Side-chain requirements for a minibinder against an Aliivibrio Hpt domain

The site on this Hpt domain-containing protein, from an unclassified Aliivibrio, poses a problem of mixed chemistry. Its largely helical surface places nonpolar side chains (Phe28, Phe29, Met32, Leu33 and Ile59) among acids (Asp25 and Glu35) and polar groups (Thr17, Gln36, His39 and Tyr62). A binder has to cover the former without stranding the latter away from water or a partner.

The target sequence is MYSHLRAFNAEDFAVGTSTINGTDDAQFFKVMLKEQLEHEIRGIDKEGIKETIHAIKGISSYGGLNRLYEICNKLEHYHQVIRVNSLKVMLEKEYMKIVNNKDFMN

The starting design, a 64-residue helical minibinder, is SVEEVRREIEEIAAKFSEVMDEMKRVKAAGDSPANAERISALFKKLLALGEEMKVARKRLARLQ

Computed backbone of the complex, before any changes:
């Protein structure tokens, strides 16, 4: 659905993190983003699902993760009609596209 | 004023650097559950400072 959006936007990342892509600080941020996203996705349950989607959306906006941001924006409205496990799979798939993105790896 | 906004931007950047340095120290100290909680809290501070920076930079652009 959002395949035309970038998984990682380096310009948006630079604005959000106040760092320049390719620097040591940017790489440290990318490691922290990966760890926080993984933590939030792994911890999704029915009781905290709204808070978790909101947290992932915030990370996405900050980190230039345009496609994940839009996925979360949609899920804020539809999480009640999607099984938790299916929602986790959707987020895990996008997570993998982010961490394998060539500009994100730099 | 432009000067006030520029000073605010500098203060946000300084706080950002301080949080970054603390996160680096905590990561270097090891992977304990307490350190993981500390990293999560510090990362949330970075998200908030990043949002403050976006707001401040928009204000500066409007004044110029």
């Amino acid at each position: 659905m959002y395949s035309h959006l970038r998984a990682f936007n380096a310009e948006d990342f630079a604005v959000g993190t106040s760092t320049i892509n390719g620097t040591d600080d940017a790489q440290f941020f990318k490691v922290m983003l990966k760890e926080q996203l993984e933590h939030e996705i792994r911890g999704i349950d029915k009781e905290g699902i709204k808070e978790t989607i909101h947290a992932i959306k915030g990370i996405s906006s900050y980190g230039g993760l345009n496609r994940l941001y839009e996925i979360c924006n949609k899920l804020e409205h539809y999480h009640q009609v999607i099984r938790v496990n299916s929602l986790k799979v959707m987020l895990e798939k996008e997570y993998m596209k982010i961490v394998n993105n060539k500009d994100f790896m730099n | 004023s432009v000067e006030e906004v520029r000073r605010e931007i500098e203060e946000i950047a300084a706080k950002f650097s301080e949080v970054m340095d603390e996160m680096k120290r905590v990561k270097a100290a090891g992977d304990s559950p307490a350190n993981a909680e500390r990293i999560s809290a510090l990362f949330k501070k970075l998200l908030a400072l990043g949002e403050e920076m976006k707001v401040a930079r928009k204000r500066l652009a409007r004044l110029q």

All structures and changes in binding described here are a computational model's predictions, not experimental observations. Each variant is built on and compared with the template, the best design up to that point. Substitutions always refer to the binder.

In S40R/L46Y, the residues replaced lie on the binder's second helix, where Ser40 hydrogen-bonds to target Gln36 and Leu46 packs against target Phe29. The pair is predicted to improve binding greatly and becomes the template. Arg40 rests against target His39, while Tyr46 retains Phe29, adds Thr17 and hydrogen-bonds to the Thr17 backbone. Longer side chains probably reach more of the target, although their contributions cannot be separated.

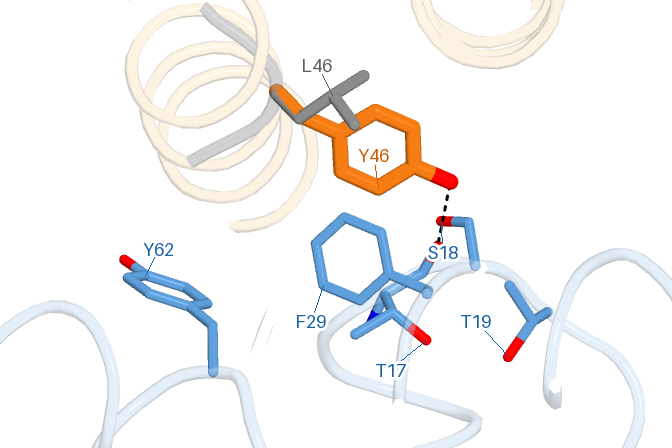
L46Y near target Thr17, Phe29 and Tyr62, with the old side chain gray, the new one orange and target residues blue. Throughout, dashed lines are the polar contacts of just the one model drawn; only those that persist from model to model count as bonds in the text.

V26I/K27H alters the first helix. Val26 has no lasting contact, whereas Lys27 lies against target Phe28 and Met32 and forms a salt bridge with Glu35. By the model, this variant is less likely to bind, and the template stands. Ile26 remains out of contact, and His27 keeps the packing but offers Glu35 a hydrogen bond in place of the ion pair. That exchange may be costly in this setting, as may the accompanying loss of contact between binder Ile39 and target Met32.

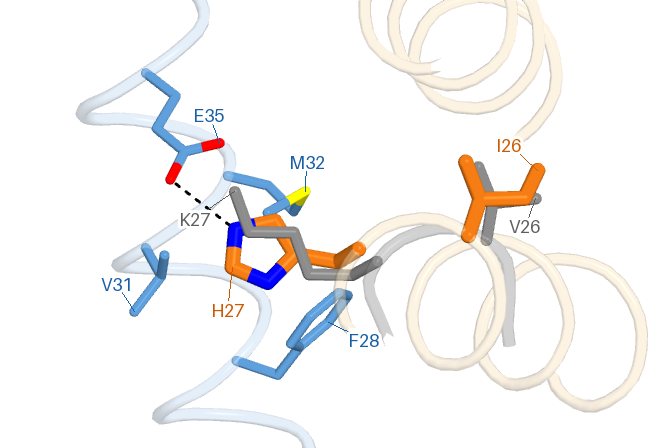
V26I/K27H beside target Phe28, Met32 and Glu35.

R40Y/G50F places aromatic rings at Arg40, which touches target His39, and Gly50, which only grazes target Gly16 and Tyr62. The substitutions are predicted to impair binding severely and are dropped. The model finds no reliable pose, so new contacts cannot be assigned. One of the rigid rings may be too bulky for its position.

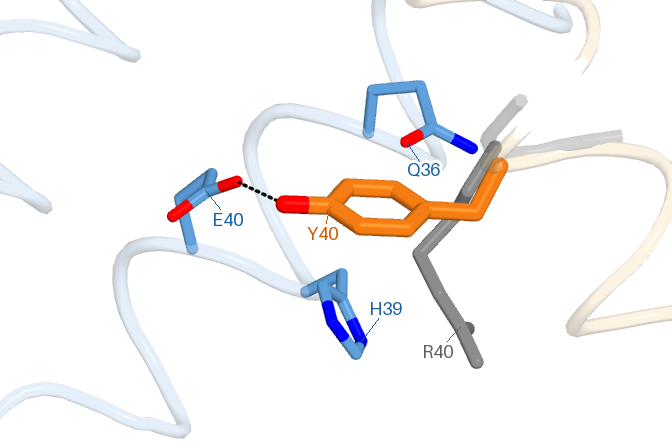
R40Y with target Gln36, His39 and Glu40.

F16V/K24Y/R40N/F43Y spans both helices. Phe16 touches target Ser18, Lys24 pairs with Asp25 and lies on Phe28, and Arg40 meets His39. Phe43 sits among target Phe29, Met32, Leu33, Gln36 and Ile59. The model rates this variant far less likely to bind, and it is set aside. Its placement is uncertain, and with a salt bridge removed and a hydroxyl added in mostly nonpolar surroundings, several causes are plausible.

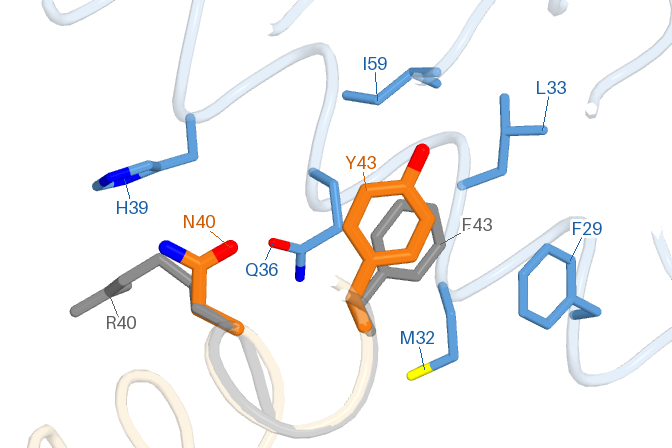
R40N/F43Y overlaid on the template's pose, near target Met32, Gln36 and His39.

M23F/K24Y/F43L/E51F again replaces Lys24 and Phe43, together with Met23, which packs on target Phe28 and Phe29, and Glu51, which hydrogen-bonds to target Tyr62. Binding is predicted to be greatly impaired, leaving the template unchanged. No dependable complex emerges. Leucine may underfill the space occupied by Phe43, but the loss of charged partners for Asp25 and Tyr62 could matter as much.

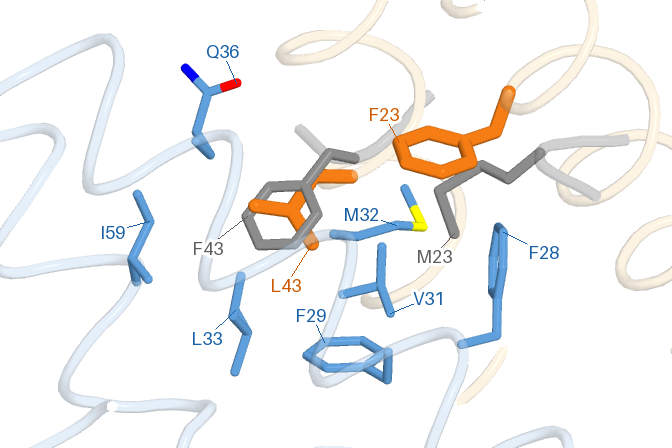
M23F/F43L with target Phe28, Phe29, Met32 and Ile59.

F16Y/M23I/R40K/F43Y makes chemically modest exchanges at the residues touching target Ser18 (Phe16), Phe28 and Phe29 (Met23), His39 (Arg40) and the patch around Met32 (Phe43). The variant is much less likely to bind, by the model, and is discarded. It has no well-defined pose. Staying within a chemical class apparently offers little protection when shape changes at several contacts.

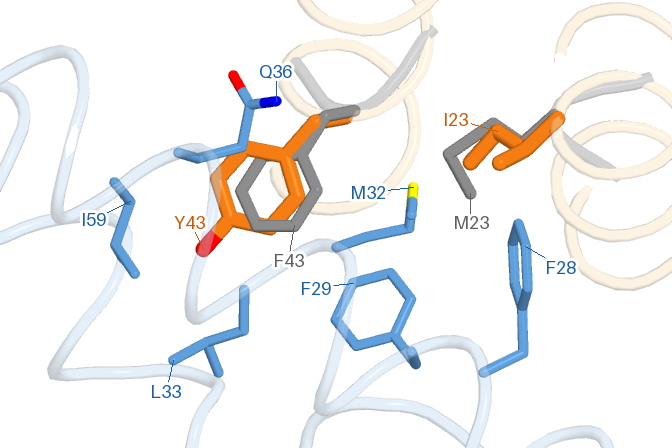
M23I/F43Y superimposed on the template's pose, near target Phe28, Phe29 and Met32.

K24Y/F43Y changes only the lysine paired with target Asp25 and the phenylalanine facing Met32, Leu33 and Ile59. These two suffice to impair predicted binding sharply, and neither is kept. The binder again cannot be placed with confidence. Tyr24 cannot supply a positive charge, and Tyr43 may bury a hydroxyl without a partner; either could be responsible.

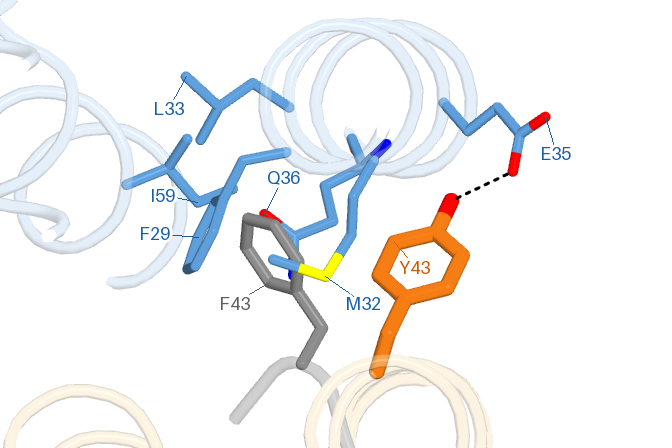
F43Y among target Phe29, Met32, Leu33 and Ile59.

F16H/V26I/K27H/Y46L revisits the noncontacting Val26 and Lys27, the partner of target Glu35. It also replaces Phe16, next to target Ser18, and Tyr46, which engages Thr17 and Phe29. The combination is predicted to improve binding and becomes the template. The binder shifts on the target, with His16 packing on Phe29 and hydrogen-bonding to Tyr62, and Leu46 touching both. His27 hydrogen-bonds to Glu35, while Ile26 still makes no steady contact. Elsewhere, binder Ala36 meets target Gln36 and His39, and Arg40 leaves His39. Because V26I/K27H alone was unfavorable, the gain probably depends on F16H, Y46L or both, perhaps through the altered pose.

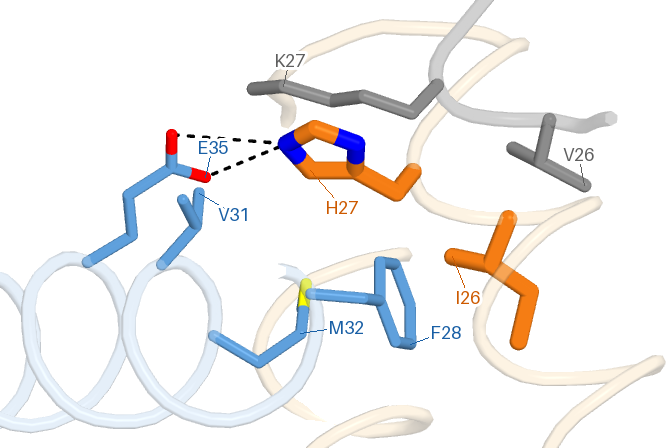
V26I/K27H with target Phe28, Val31, Met32 and Glu35.

F43Y/L46F enlarges Phe43, now against target Met32, Leu33, Gln36, Ile59 and Tyr62, and Leu46, against Phe29 and Tyr62. The model makes binding far less likely, so the template is retained. No credible pose results. Tyr43 has now accompanied a large predicted loss in two templates, suggesting that its hydroxyl is poorly accommodated, though Phe46 may contribute.

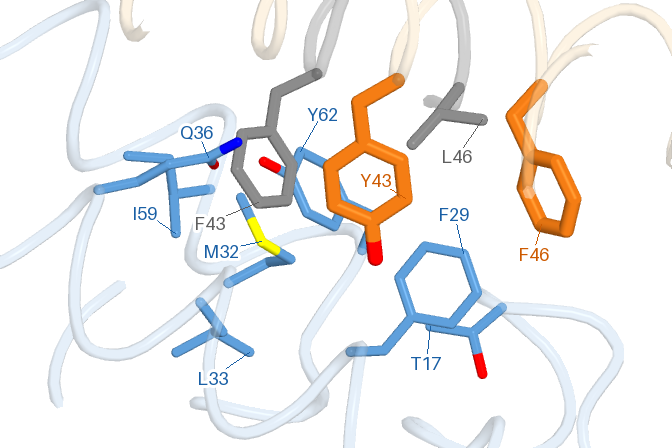
F43Y/L46F near target Phe29, Met32, Ile59 and Tyr62.

M20V/H27R shortens Met20, which spans target Asp25, Phe28 and Phe29, and replaces His27, which touches Phe28, Met32 and Glu35. The change is predicted to impair binding and is not adopted. Arg27 restores a salt bridge to Glu35 but leaves Phe28, Val20 no longer reaches Asp25, and binder Leu46 loses Phe29. The recovered ion pair seemingly does not compensate for the reduced packing.

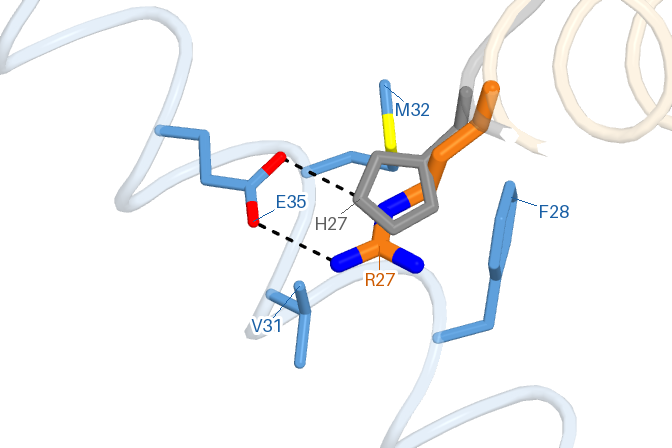
H27R beside target Phe28, Met32 and Glu35.

K24L/A36P/F43N/K54E affects Lys24, paired with target Asp25, and Phe43, on the nonpolar patch. It also changes Ala36, which touches target His39 and hydrogen-bonds to Gln36 through its backbone, and Lys54, which brushes target Val15. A steep fall in the modelled likelihood of binding rules this variant out, and its pose is unresolved. Proline can distort a helix, asparagine is a small, polar replacement for a phenyl ring, and leucine cannot pair with an acid, so no single cause stands out.

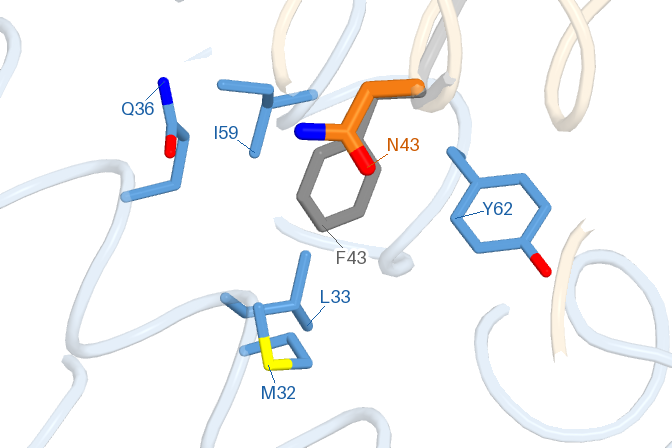
F43N laid onto the template's pose, with target Met32, Leu33, Ile59 and Tyr62.

A36N/F43Y adds polar groups to Ala36, beside target Gln36 and His39, and to Phe43, beside Met32 and Ile59. This pair is predicted to impair binding heavily and is not carried forward. The model settles on no convincing complex. The recurrence with different accompanying substitutions strengthens the case against Tyr43 without isolating it.

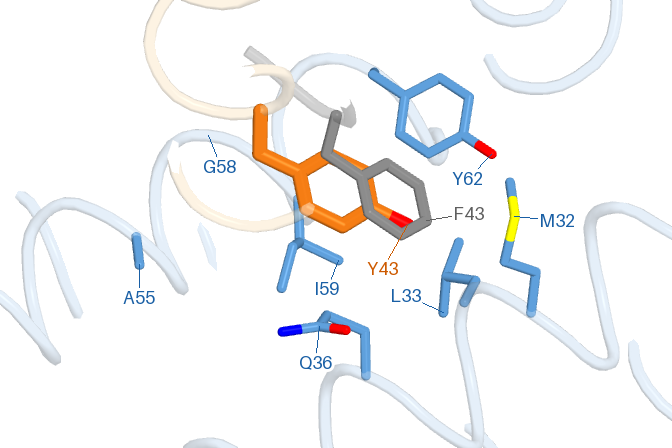
F43Y with target Met32, Gln36, Ile59 and Tyr62.

L46F/L47F replaces adjacent leucines, Leu46 on target Phe29 and Tyr62, and Leu47 on Gly58, Ser61 and Tyr62. The variant is far less likely to bind, according to the model, and both leucines stay. Phe46 touches Thr17 and Phe29, Phe47 retains only Tyr62, and binder His16 loses its contacts with Phe29 and Tyr62. The neighboring rings may displace His16. Since Tyr46 was accommodated earlier, size at position 46 alone is an incomplete explanation.

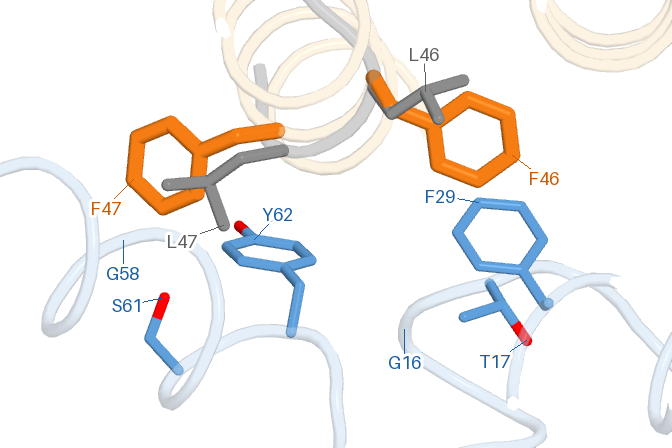
L46F/L47F near target Thr17, Phe29, Ser61 and Tyr62.

M20Q/K24A changes the two first-helix residues that touch target Asp25 and Phe28, with Met20 also reaching Phe29. Predicted binding is strongly impaired, and the template holds. Gln20 keeps Phe29 and hydrogen-bonds to the Thr17 backbone, and Ala24 still touches Phe28. However, neither contacts Asp25, and binder His27 loses its hydrogen bond to Glu35. New polar contacts appear to be a poor exchange for the salt bridge and methionine packing.

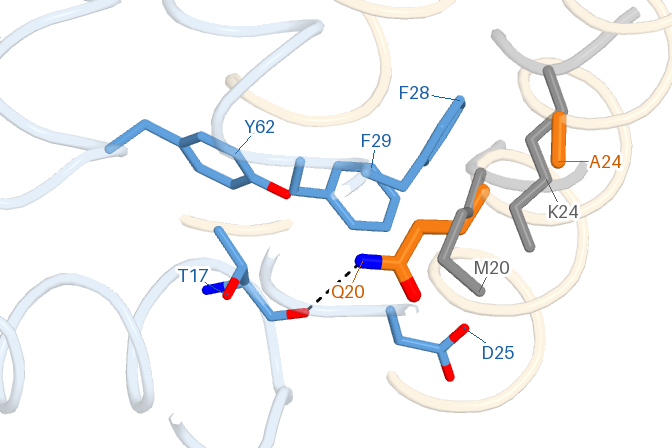
M20Q/K24A with target Thr17, Asp25, Phe28 and Phe29.

A36D/G50L replaces Ala36, which contacts target Gln36 and His39, and Gly50, which barely reaches target Gly16. The model finds this variant more likely to bind, making it the new template. Asp36 has no persistent contact, but Leu50 packs against Thr17, Phe29 and Tyr62. Binder His16 now hydrogen-bonds to the Thr17 backbone instead of Tyr62, Arg40 regains His39, and Phe43 regains Phe29. Leucine plausibly fills space that glycine left empty, and it also favors helix formation, although an effect of Asp36 is not excluded.

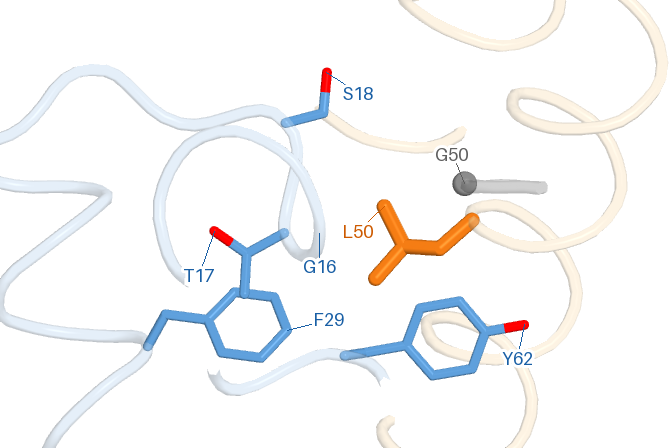
G50L among target Gly16, Thr17, Phe29 and Tyr62.

L46F/L50T alters two leucines that share target Phe29, with Leu50 also touching Thr17 and Tyr62. A large impairment of binding is predicted, so the substitutions are rejected. No trustworthy pose is obtained. Short, polar threonine probably cannot reproduce the packing of Leu50, but Phe46 has appeared only in poorly rated variants and may share responsibility.

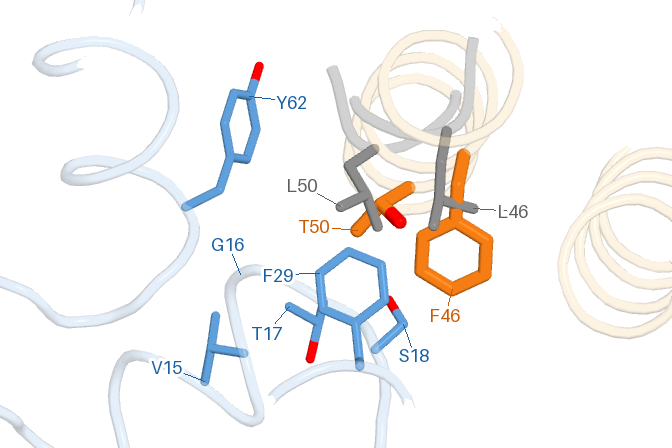
L46F/L50T near target Thr17, Phe29 and Tyr62.

E18D/D31S changes binder Glu18, on the first helix, and binder Asp31, in the connecting loop, neither of which steadily contacts the target. Predicted binding is essentially unchanged, and the template is kept. The new residues also remain clear of the target, which probably explains the neutral result.

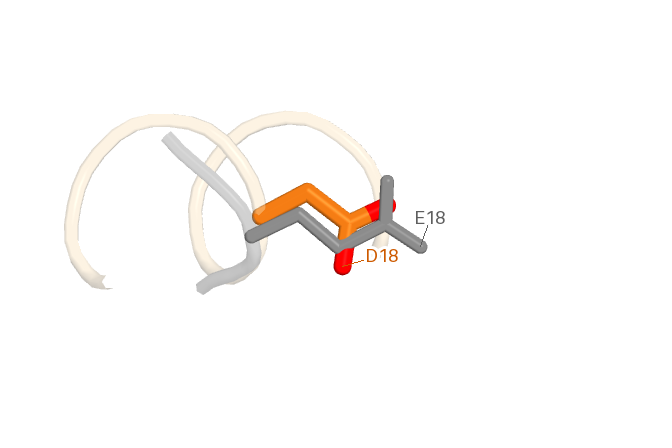
E18D, with no target residue close enough to be drawn.

F43N/L47I replaces Phe43, which packs on target Phe29, Met32, Gln36 and Ile59, and Leu47, which packs on Ile59 and Tyr62. By the model, binding becomes much less likely, and the variant is abandoned. Its position on the target is undetermined. Removing the ring probably uncovers the nonpolar patch, and the branching of isoleucine near the backbone may compound the loss.

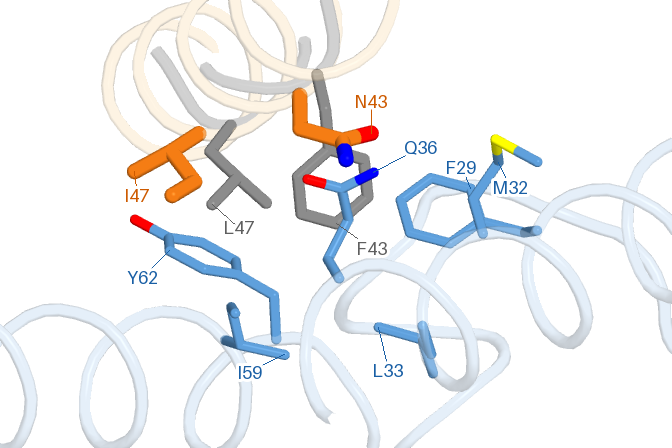
F43N/L47I overlaid on the template's pose, with target Phe29, Met32, Ile59 and Tyr62.

The best design overall is the template established by A36D/G50L, which differs from the start by F16H/V26I/K27H/A36D/S40R/G50L. It is predicted to bind far better than the starting design, and its interface is modelled with confidence.

Its sequence is SVEEVRREIEEIAAKHSEVMDEMKRIHAAGDSPANDERIRALFKKLLALLEEMKVARKRLARLQ

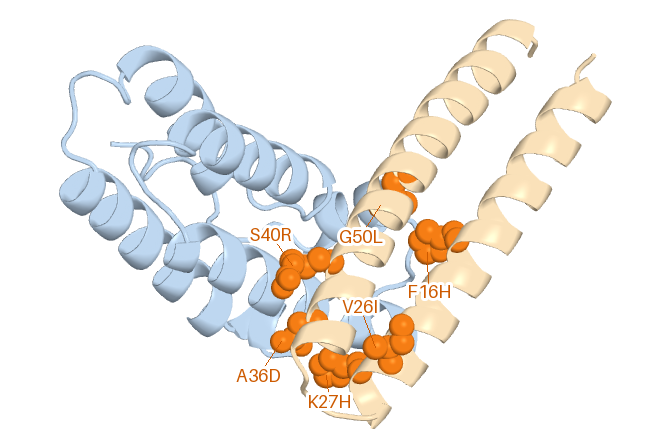
The final complex, with the target pale blue, the binder pale orange and side chains that differ from the start shown as orange spheres.

The predictions favor a nonpolar center on the binder's second helix, with phenylalanine at position 43 against target Phe29, Met32 and Ile59, and leucines at 46, 47 and 50 covering Phe29, Ile59, Tyr62 and Thr17. On the first helix they favor flexible methionines at 20 and 23 over target Phe28 and its neighbors, and a positive side chain at 24, where lysine pairs with Asp25. Polar residues complete the interface, with binder His16 hydrogen-bonding to the Thr17 backbone, His27 to Glu35 and Glu51 to Tyr62, and Arg40 resting on His39. The preference at position 27 appears to depend on the other residues present.

The changes to avoid are replacing Phe43, even with tyrosine, removing the charge at 24, shortening Met20 or making it polar, and introducing phenylalanine at 46, 47 or 50. Each was tested only alongside other substitutions, so these cautions are inferences, best supported for Phe43 and Lys24.